Shaping a nanobody to fit a Rhizoctonia solani DRBM domain

The binder covers a surface where a beta strand lies beside a helix on the target, a DRBM domain-containing protein from Rhizoctonia solani. Every structure and every verdict on binding here comes from computation, not measurement.

Target sequence: MSSTNTTTYRLNPGGDPDDRFDWSEAFETWQQRRRVHVNWTFNPVPASNNWSATVVLAGRTITGEGATKKKAKNNAVMNIERASILS

Starting nanobody: QVQLVQSGGGLVQAGGSLRLSCAASVRTFSSYNMGWYRQAPGKQRELVADIFTNNGKIYADSGKGRFTISRDNAKNTVYLQMNRLKPEDTAVYYCHAVLRANPSDKAWGQGTQVTVSS

A model of the two together, with the target as the first chain:
């Protein structure tokens, strides 16, 4: 079973700039199409004004950090894309 | 050209700890996504952990709760702290670097053996 049916799904196939692309919306769309539900956890990052967003997906724990929960979540979704783990 | 030099590793009894280090030979270390992979004999190389330039992290489930990736941009070094080691963690561990802005600029470290005896 090689790669013929394991093509990586891209959230941002058009290559839109990271700060102009709605990462959360793209990830929600992928979840709906795959009938996947994920749970987000948000925690303050100690000794900083940042939030950490965490999700478990595809046998991985993925985090992102940002000054707001929204930014932290968007950064985590960008890290999912960079890791090429969606199918 | 990024060169990665790994240190740490060796033989340890189950339940023990090791810290792997990987030093990079670049001025722009803070612009690299860094990671650790491992390969056991007869198995495919697998992700252990990634740390991104924005300090986001990815951990594989195999080391969940036991392994911690960190970076020190002032020392151009990425670390993997491995606690409560199991014989299943025995593998050659590889450091990996990828320039965020240009993924063609990437490198692997030389590998370090980690052996966990029961």
């Amino acid at each position: 079973m090689s790669s013929t049916n394991t093509t990586t799904y891209r959230l941002n196939p058009g290559g839109d700039p990271d700060d102009r692309f709605d990462w959360s919306e793209a990830f929600e769309t992928w979840q709906q199409r795959r009938r996947v539900h994920v749970n987000w956890t948000f925690n303050p990052v100690p000794a900083s004004n940042n939030w950490s967003a965490t999700v478990v997906l595809a046998g991985r724990t993925i985090t992102g950090e940002g000054a707001t929960k929204k930014k932290a979540k968007n950064n985590a979704v960008m890290n999912i894309e960079r890791a090429s783990i969606l199918s | 050209q990024v060169q990665l030099v790994q240190s740490g590793g060796g033989l340890v009894q189950a339940g023990g700890s090791l810290r792997l280090s990987c030093a990079a030979s670049v001025r722009t270390f803070s612009s690299y996504n860094m990671g650790w992979y491992r390969q056991a004999p007869g198995k495919q190389r697998e992700l252990v952990a990634d740390i991104f330039t924005n300090n986001g992290k990815i951990y594989a489930d195999s080391g969940k709760g036991r392994f911690t990736i960190s970076r020190d941009n002032a020392k151009n070094t990425v670390y993997l702290q491995m606690n409560r080691l199991k014989p299943e963690d025995t593998a050659v561990y590889y450091c990996h670097a990828v320039l965020r802005a240009n993924p063609s600029d990437k490198a692997w470290g030389q590998g370090t053996q980690v052996t966990v005896s029961s």

Numbering runs sequentially along each chain, without an antibody scheme. Replacements are always in the binder, and each round modifies the incumbent, the best design so far.

1. Problem: In the binder's CDR2, Gly56 grazes target Thr63, Gly64 and Asn79, while Lys57 and Tyr59 form backbone hydrogen bonds with target Thr63 and Thr61. Do G56L, K57A and Y59N together weaken or strengthen the predicted association? Solution: They weaken it greatly in the model, leaving no reliable pose. Leucine may crowd the strand, but the three effects cannot be separated.

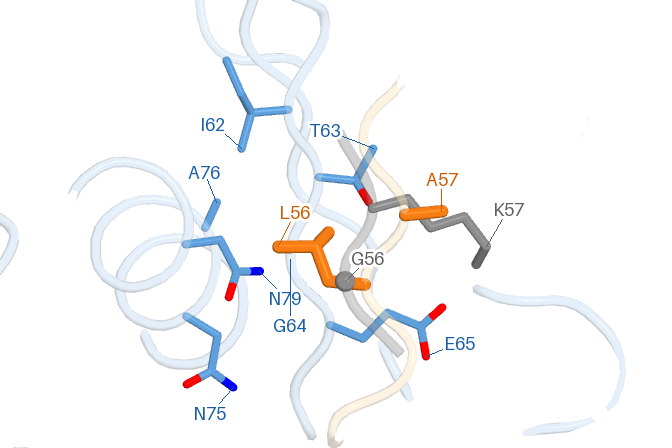
G56L and K57A are overlaid on the earlier pose near target Thr63, Gly64 and Asn79, with old side chains gray, new ones orange and target residues blue. Here and below, any dashes link polar atoms that lie close in one sampled model; the description keeps to bonds found in a majority of the models.

2. Problem: Between binder Lys57 and Tyr59, Ile58 rests against target Arg60 and Ile62. If K57R, I58F and Y59Q were made, would predicted binding suffer? Solution: Yes, it is expected to suffer severely, and no convincing complex forms. Phenylalanine may be too bulky here, though its companions could also be responsible.

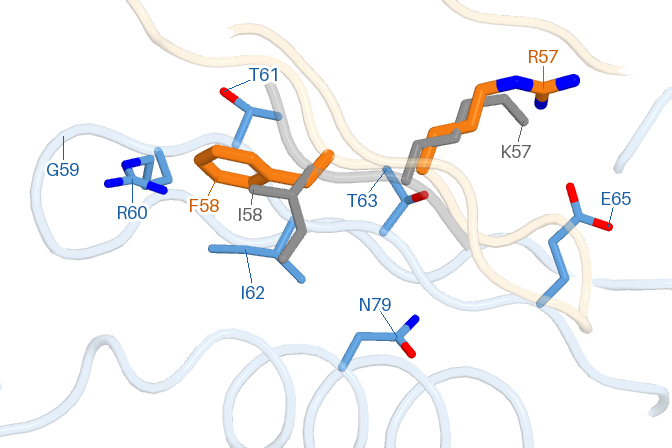
I58F and K57R are overlaid on the earlier pose near target Arg60, Ile62 and Thr63.

3. Problem: Binder Gly56 only skims the target's strand and helix. Does G56N alone bind more tightly than the incumbent in the model? Solution: No; predicted binding is far weaker, with no dependable pose. Glycine probably suits a gap too narrow for a side chain, or permits a backbone bend that other residues resist.

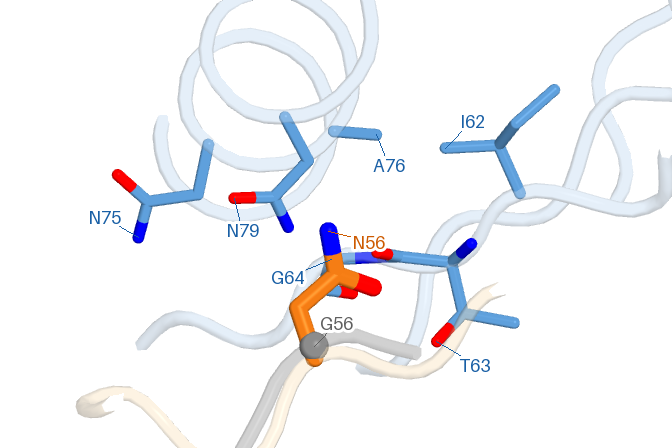
G56N is overlaid on the earlier pose near target Thr63, Gly64 and Asn79.

4. Problem: Binder Phe52 leans on target Asn79 and Arg82 in the helix, while Gly56 and Tyr59 follow the strand. Characterise the predicted effect of F52E, G56S and Y59W. Solution: Strongly unfavourable: the model finds no secure placement. Losing the glycine may suffice, and glutamate also removes a broad packing surface.

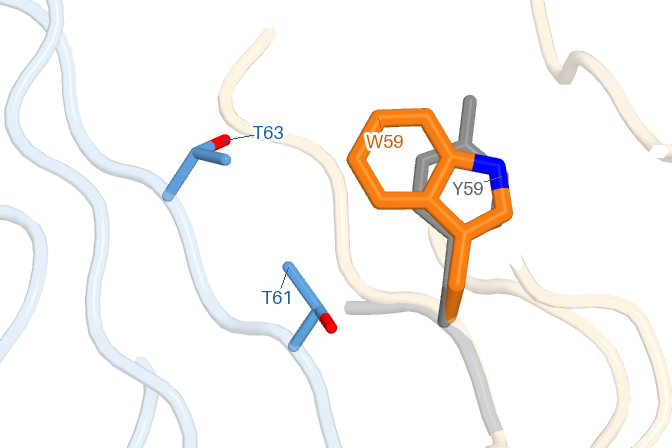
Y59W is overlaid on the earlier pose beside target Thr61 and Thr63.

5. Problem: Binder Phe52 contacts target Asn79 and Arg82, and Lys57 pairs with target Thr63. Do F52L and K57S weaken or strengthen the modelled association? Solution: They weaken it in the model. Leu52 touches the same residues, and Ser57 even adds a hydrogen bond to Thr63. Leucine may cover the helix less fully than a ring, but neither replacement is tested alone.

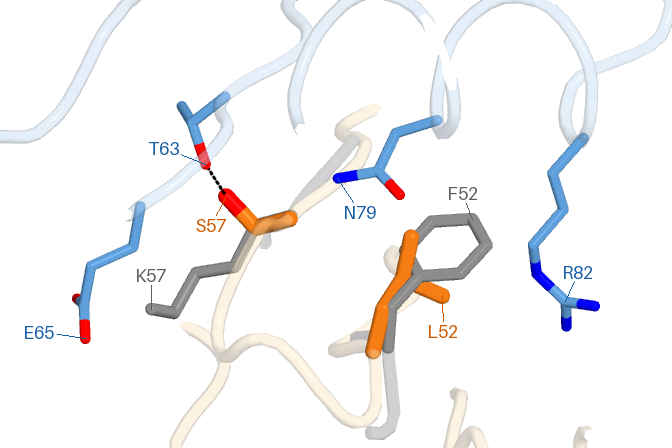
K57S and F52L appear with target Thr63, Asn79 and Arg82.

6. Problem: Binder Ile58 lies against target Arg60 and Ile62, and the Tyr59 backbone bonds to target Thr61. Would predicted binding suffer with I58L and Y59S? Solution: No, it is expected to improve, and this becomes the incumbent. Both positions keep their partners, while binder Leu47 leaves target Arg60 and binder Asn55 loses its hydrogen bond to target Glu65. The contacts do not explain the gain.

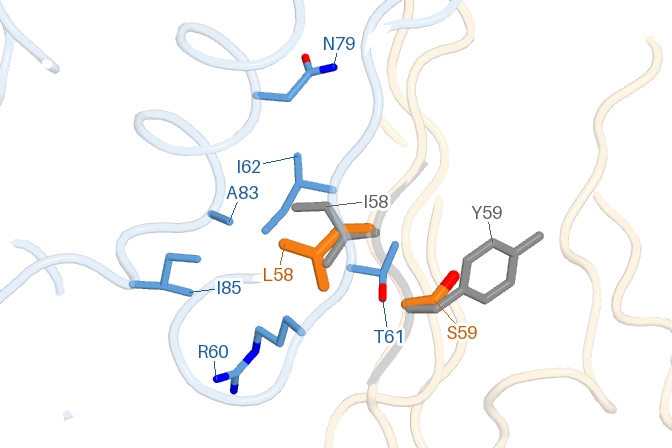
I58L and Y59S appear with target Arg60, Thr61 and Ile62.

7. Problem: Asn33, in the binder's CDR1, just brushes target Arg82. Is N33D predicted to bind more tightly than the incumbent? Solution: Yes, far more tightly in the model, so it is carried forward. Asp33 forms a salt bridge with Arg82, and binder Leu47 returns to target Arg60. Aspartate is nearly the shape of asparagine, so the negative charge probably accounts for the gain.

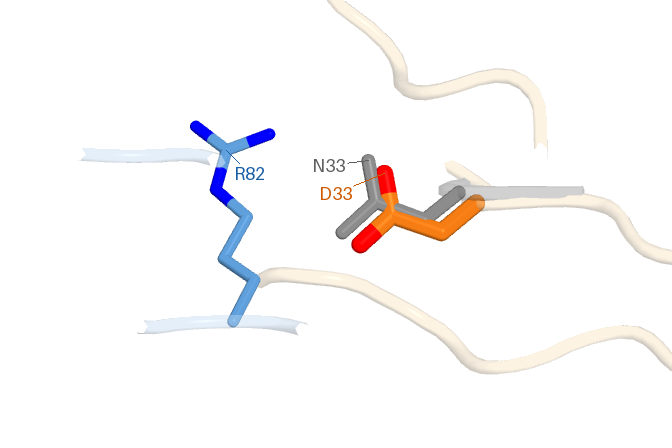
N33D appears with target Arg82.

8. Problem: Binder Phe52 sits on target Asn79 and Arg82, and Ser59 pairs its backbone with target Thr61. Characterise the computed effect of F52S and S59T. Solution: Very unfavourable: predicted binding collapses, without a trustworthy pose. Shrinking a ring to serine seems the likelier cause, although threonine is not cleared.

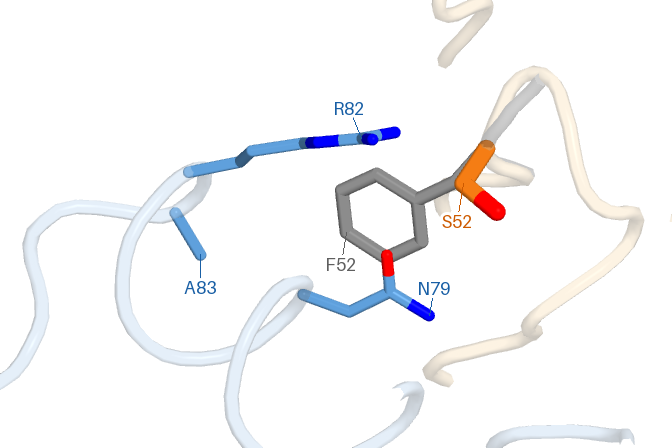
F52S is overlaid on the earlier pose near target Asn79, Arg82 and Ala83.

9. Problem: In the binder's CDR3, Arg100 forms a salt bridge with target Asp18 but also presses against the like-charged target Arg82, and Pro103 has no lasting contact. Binder Ser59 still pairs with target Thr61. Do S59Y, R100Y and P103R weaken or strengthen the predicted association? Solution: They strengthen it in the model, giving a new incumbent. Tyr100 gives up the salt bridge but stays against Arg82 without repulsion. Arg103 touches Arg82 and hydrogen-bonds to its backbone, and Tyr59 keeps the strand pairing. Either CDR3 change could help, but credit belongs to the set.

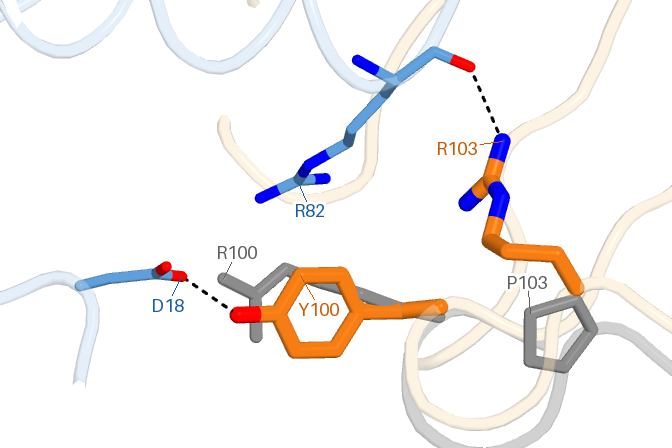
R100Y and P103R appear with target Asp18 and Arg82.

10. Problem: Binder Thr53 hydrogen-bonds to target Arg82, and Gly56 grazes the strand. If T53D and G56S were made, would predicted binding suffer? Solution: Yes, it is expected to fall sharply, with no credible pose. Every variant lacking Gly56 has fared this way, so the round says little about aspartate at 53.

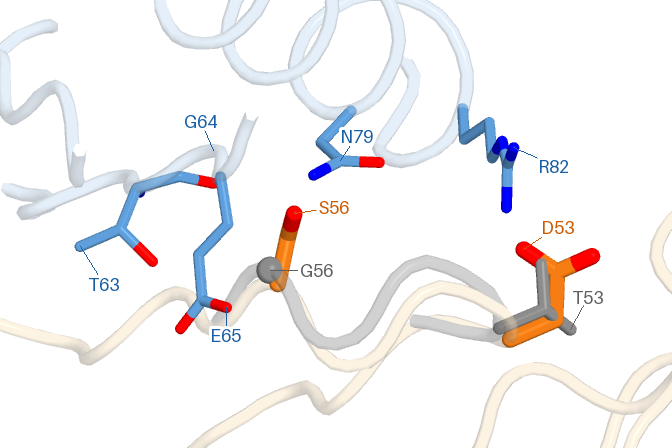
G56S and T53D are overlaid on the earlier pose near target Thr63, Gly64 and Arg82.

11. Problem: Binder Met34, in CDR1, makes no persistent contact with the target. Is M34L predicted to bind more tightly than the incumbent? Solution: No, predicted binding is essentially unchanged, and methionine stays. Leucine also makes no regular contact, probably because this position faces the nanobody's core.

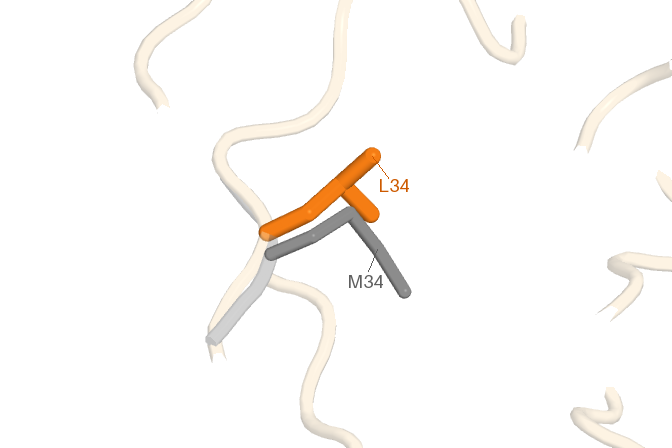
M34L appears with no target residue near enough to draw.

12. Problem: Binder Asp33 holds a salt bridge with target Arg82. Characterise the predicted effect of D33L. Solution: Strongly unfavourable: modelled binding drops steeply. Leu33 has no stable partner, and a new contact between binder Phe52 and target Ala83 does not compensate. This single replacement supports the inference that charge matters here.

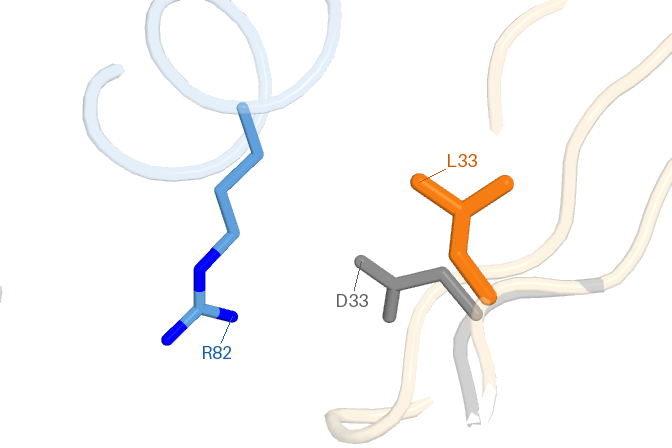
D33L appears with target Arg82.

13. Problem: Binder Asp33 and Phe52 both meet target Arg82, and Phe52 also covers target Asn79. Do D33W and F52T weaken or strengthen the computed association? Solution: They weaken it drastically in the model, and no pose is convincing. Removing both the charge and the ring at 52 probably leaves little grip on the helix.

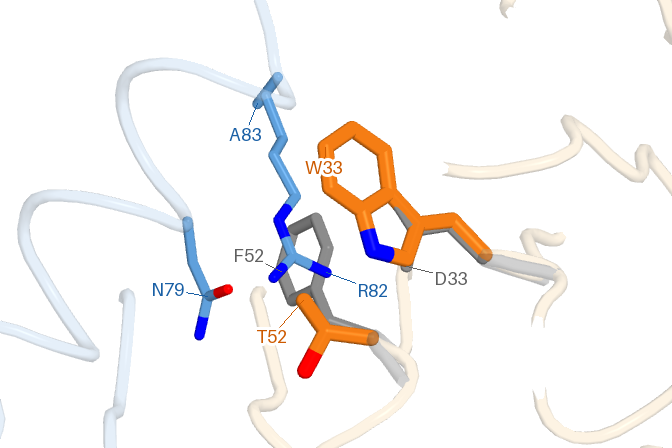
F52T and D33W are overlaid on the earlier pose near target Asn79, Arg82 and Ala83.

14. Problem: Binder Asp33 and Arg103 engage target Arg82, while Tyr59 pairs with target Thr61. Would D33K, Y59W and R103L make predicted binding suffer? Solution: Yes, it is expected to suffer. Lys33 hardly reaches Arg82 and Leu103 loses contact. Binder Thr53 also releases Arg82, and binder Asp61 leaves target Gly59. Trp59 keeps the backbone bond and adds packing against target Thr61 and Thr63, which may cushion the loss around Arg82.

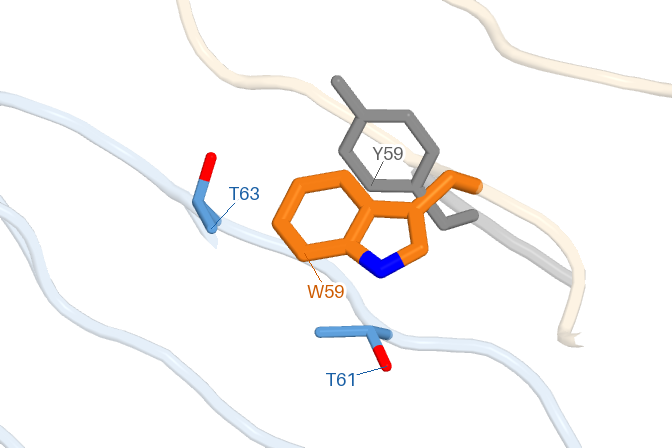
Y59W appears with target Thr61 and Thr63.

15. Problem: Binder Phe52 lies across target Asn79 and Arg82, Asn54 hydrogen-bonds to that asparagine, and Tyr100 rests on that arginine. Is the F52L, N54Q, Y100V variant predicted to bind more tightly than the incumbent? Solution: No; modelled binding is much weaker, and the pose is uncertain. Losing two rings while lengthening a hydrogen-bonding side chain plausibly spoils the fit to the helix.

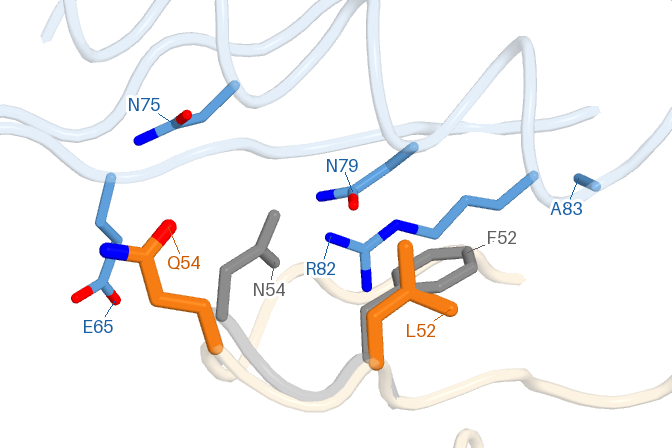
F52L and N54Q are overlaid on the earlier pose near target Asn79 and Arg82.

16. Problem: Binder Lys57 and Tyr59 use their backbones to hold target Thr63 and Thr61. Characterise the predicted effect of K57Y and Y59L. Solution: Neutral: computed binding is about the same, and the incumbent stays. The backbone bonds survive, Tyr57 gains packing against Thr63, and binder Leu58 reaches target Ile85. Binder Leu47 and Asn55 lose their contacts with target Arg60 and Glu65, so gains and losses may cancel.

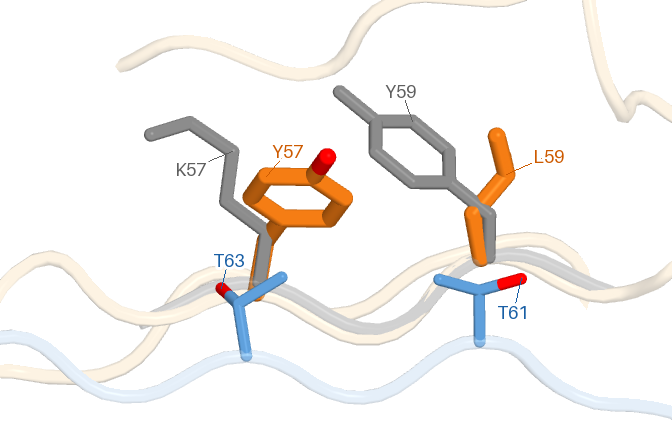
K57Y and Y59L appear with target Thr61 and Thr63.

The best design comes from round 9. It carries N33D, I58L, R100Y and P103R, with the original Tyr59 restored. Its interface is modelled with confidence, and it is predicted to bind far better than the start.

Final nanobody: QVQLVQSGGGLVQAGGSLRLSCAASVRTFSSYDMGWYRQAPGKQRELVADIFTNNGKLYADSGKGRFTISRDNAKNTVYLQMNRLKPEDTAVYYCHAVLYANRSDKAWGQGTQVTVSS

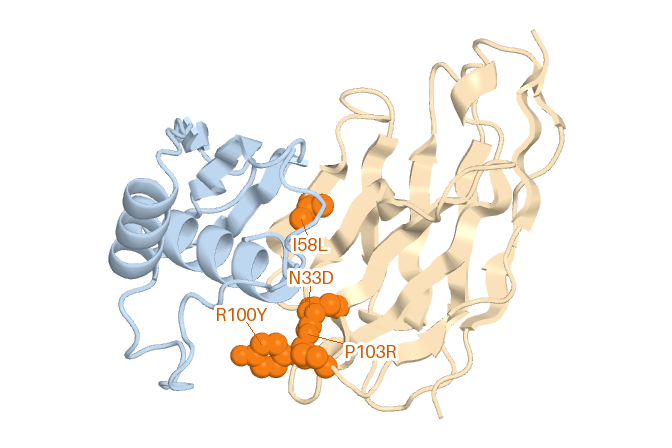
The final complex shows the target in pale blue and the binder in pale orange, with side chains that differ from the start as orange spheres.

On the helix, the predictions favour surrounding target Arg82. The clearest preference is for negatively charged aspartate at binder position 33. Binder Phe52 and Tyr100 supply aromatic packing, Thr53 a hydrogen bond, and Arg103 a bond to the arginine's backbone, while Asn54 bonds to target Asn79. The support for Tyr100 and Arg103 comes only from grouped replacements.

Along the strand, they favour preserving the backbone pairing of binder positions 57, 59 and 61 with target Thr63, Thr61 and Gly59. Positions 57 and 59 accept more than one side chain, though extra contacts there do not guarantee a gain. Leucine at binder position 58 provides hydrophobic packing against target Arg60 and Ile62.

The predictions argue against any side chain at binder position 56 and against removing the acid at 33. They also disfavour giving up Phe52, although that replacement is never tested alone.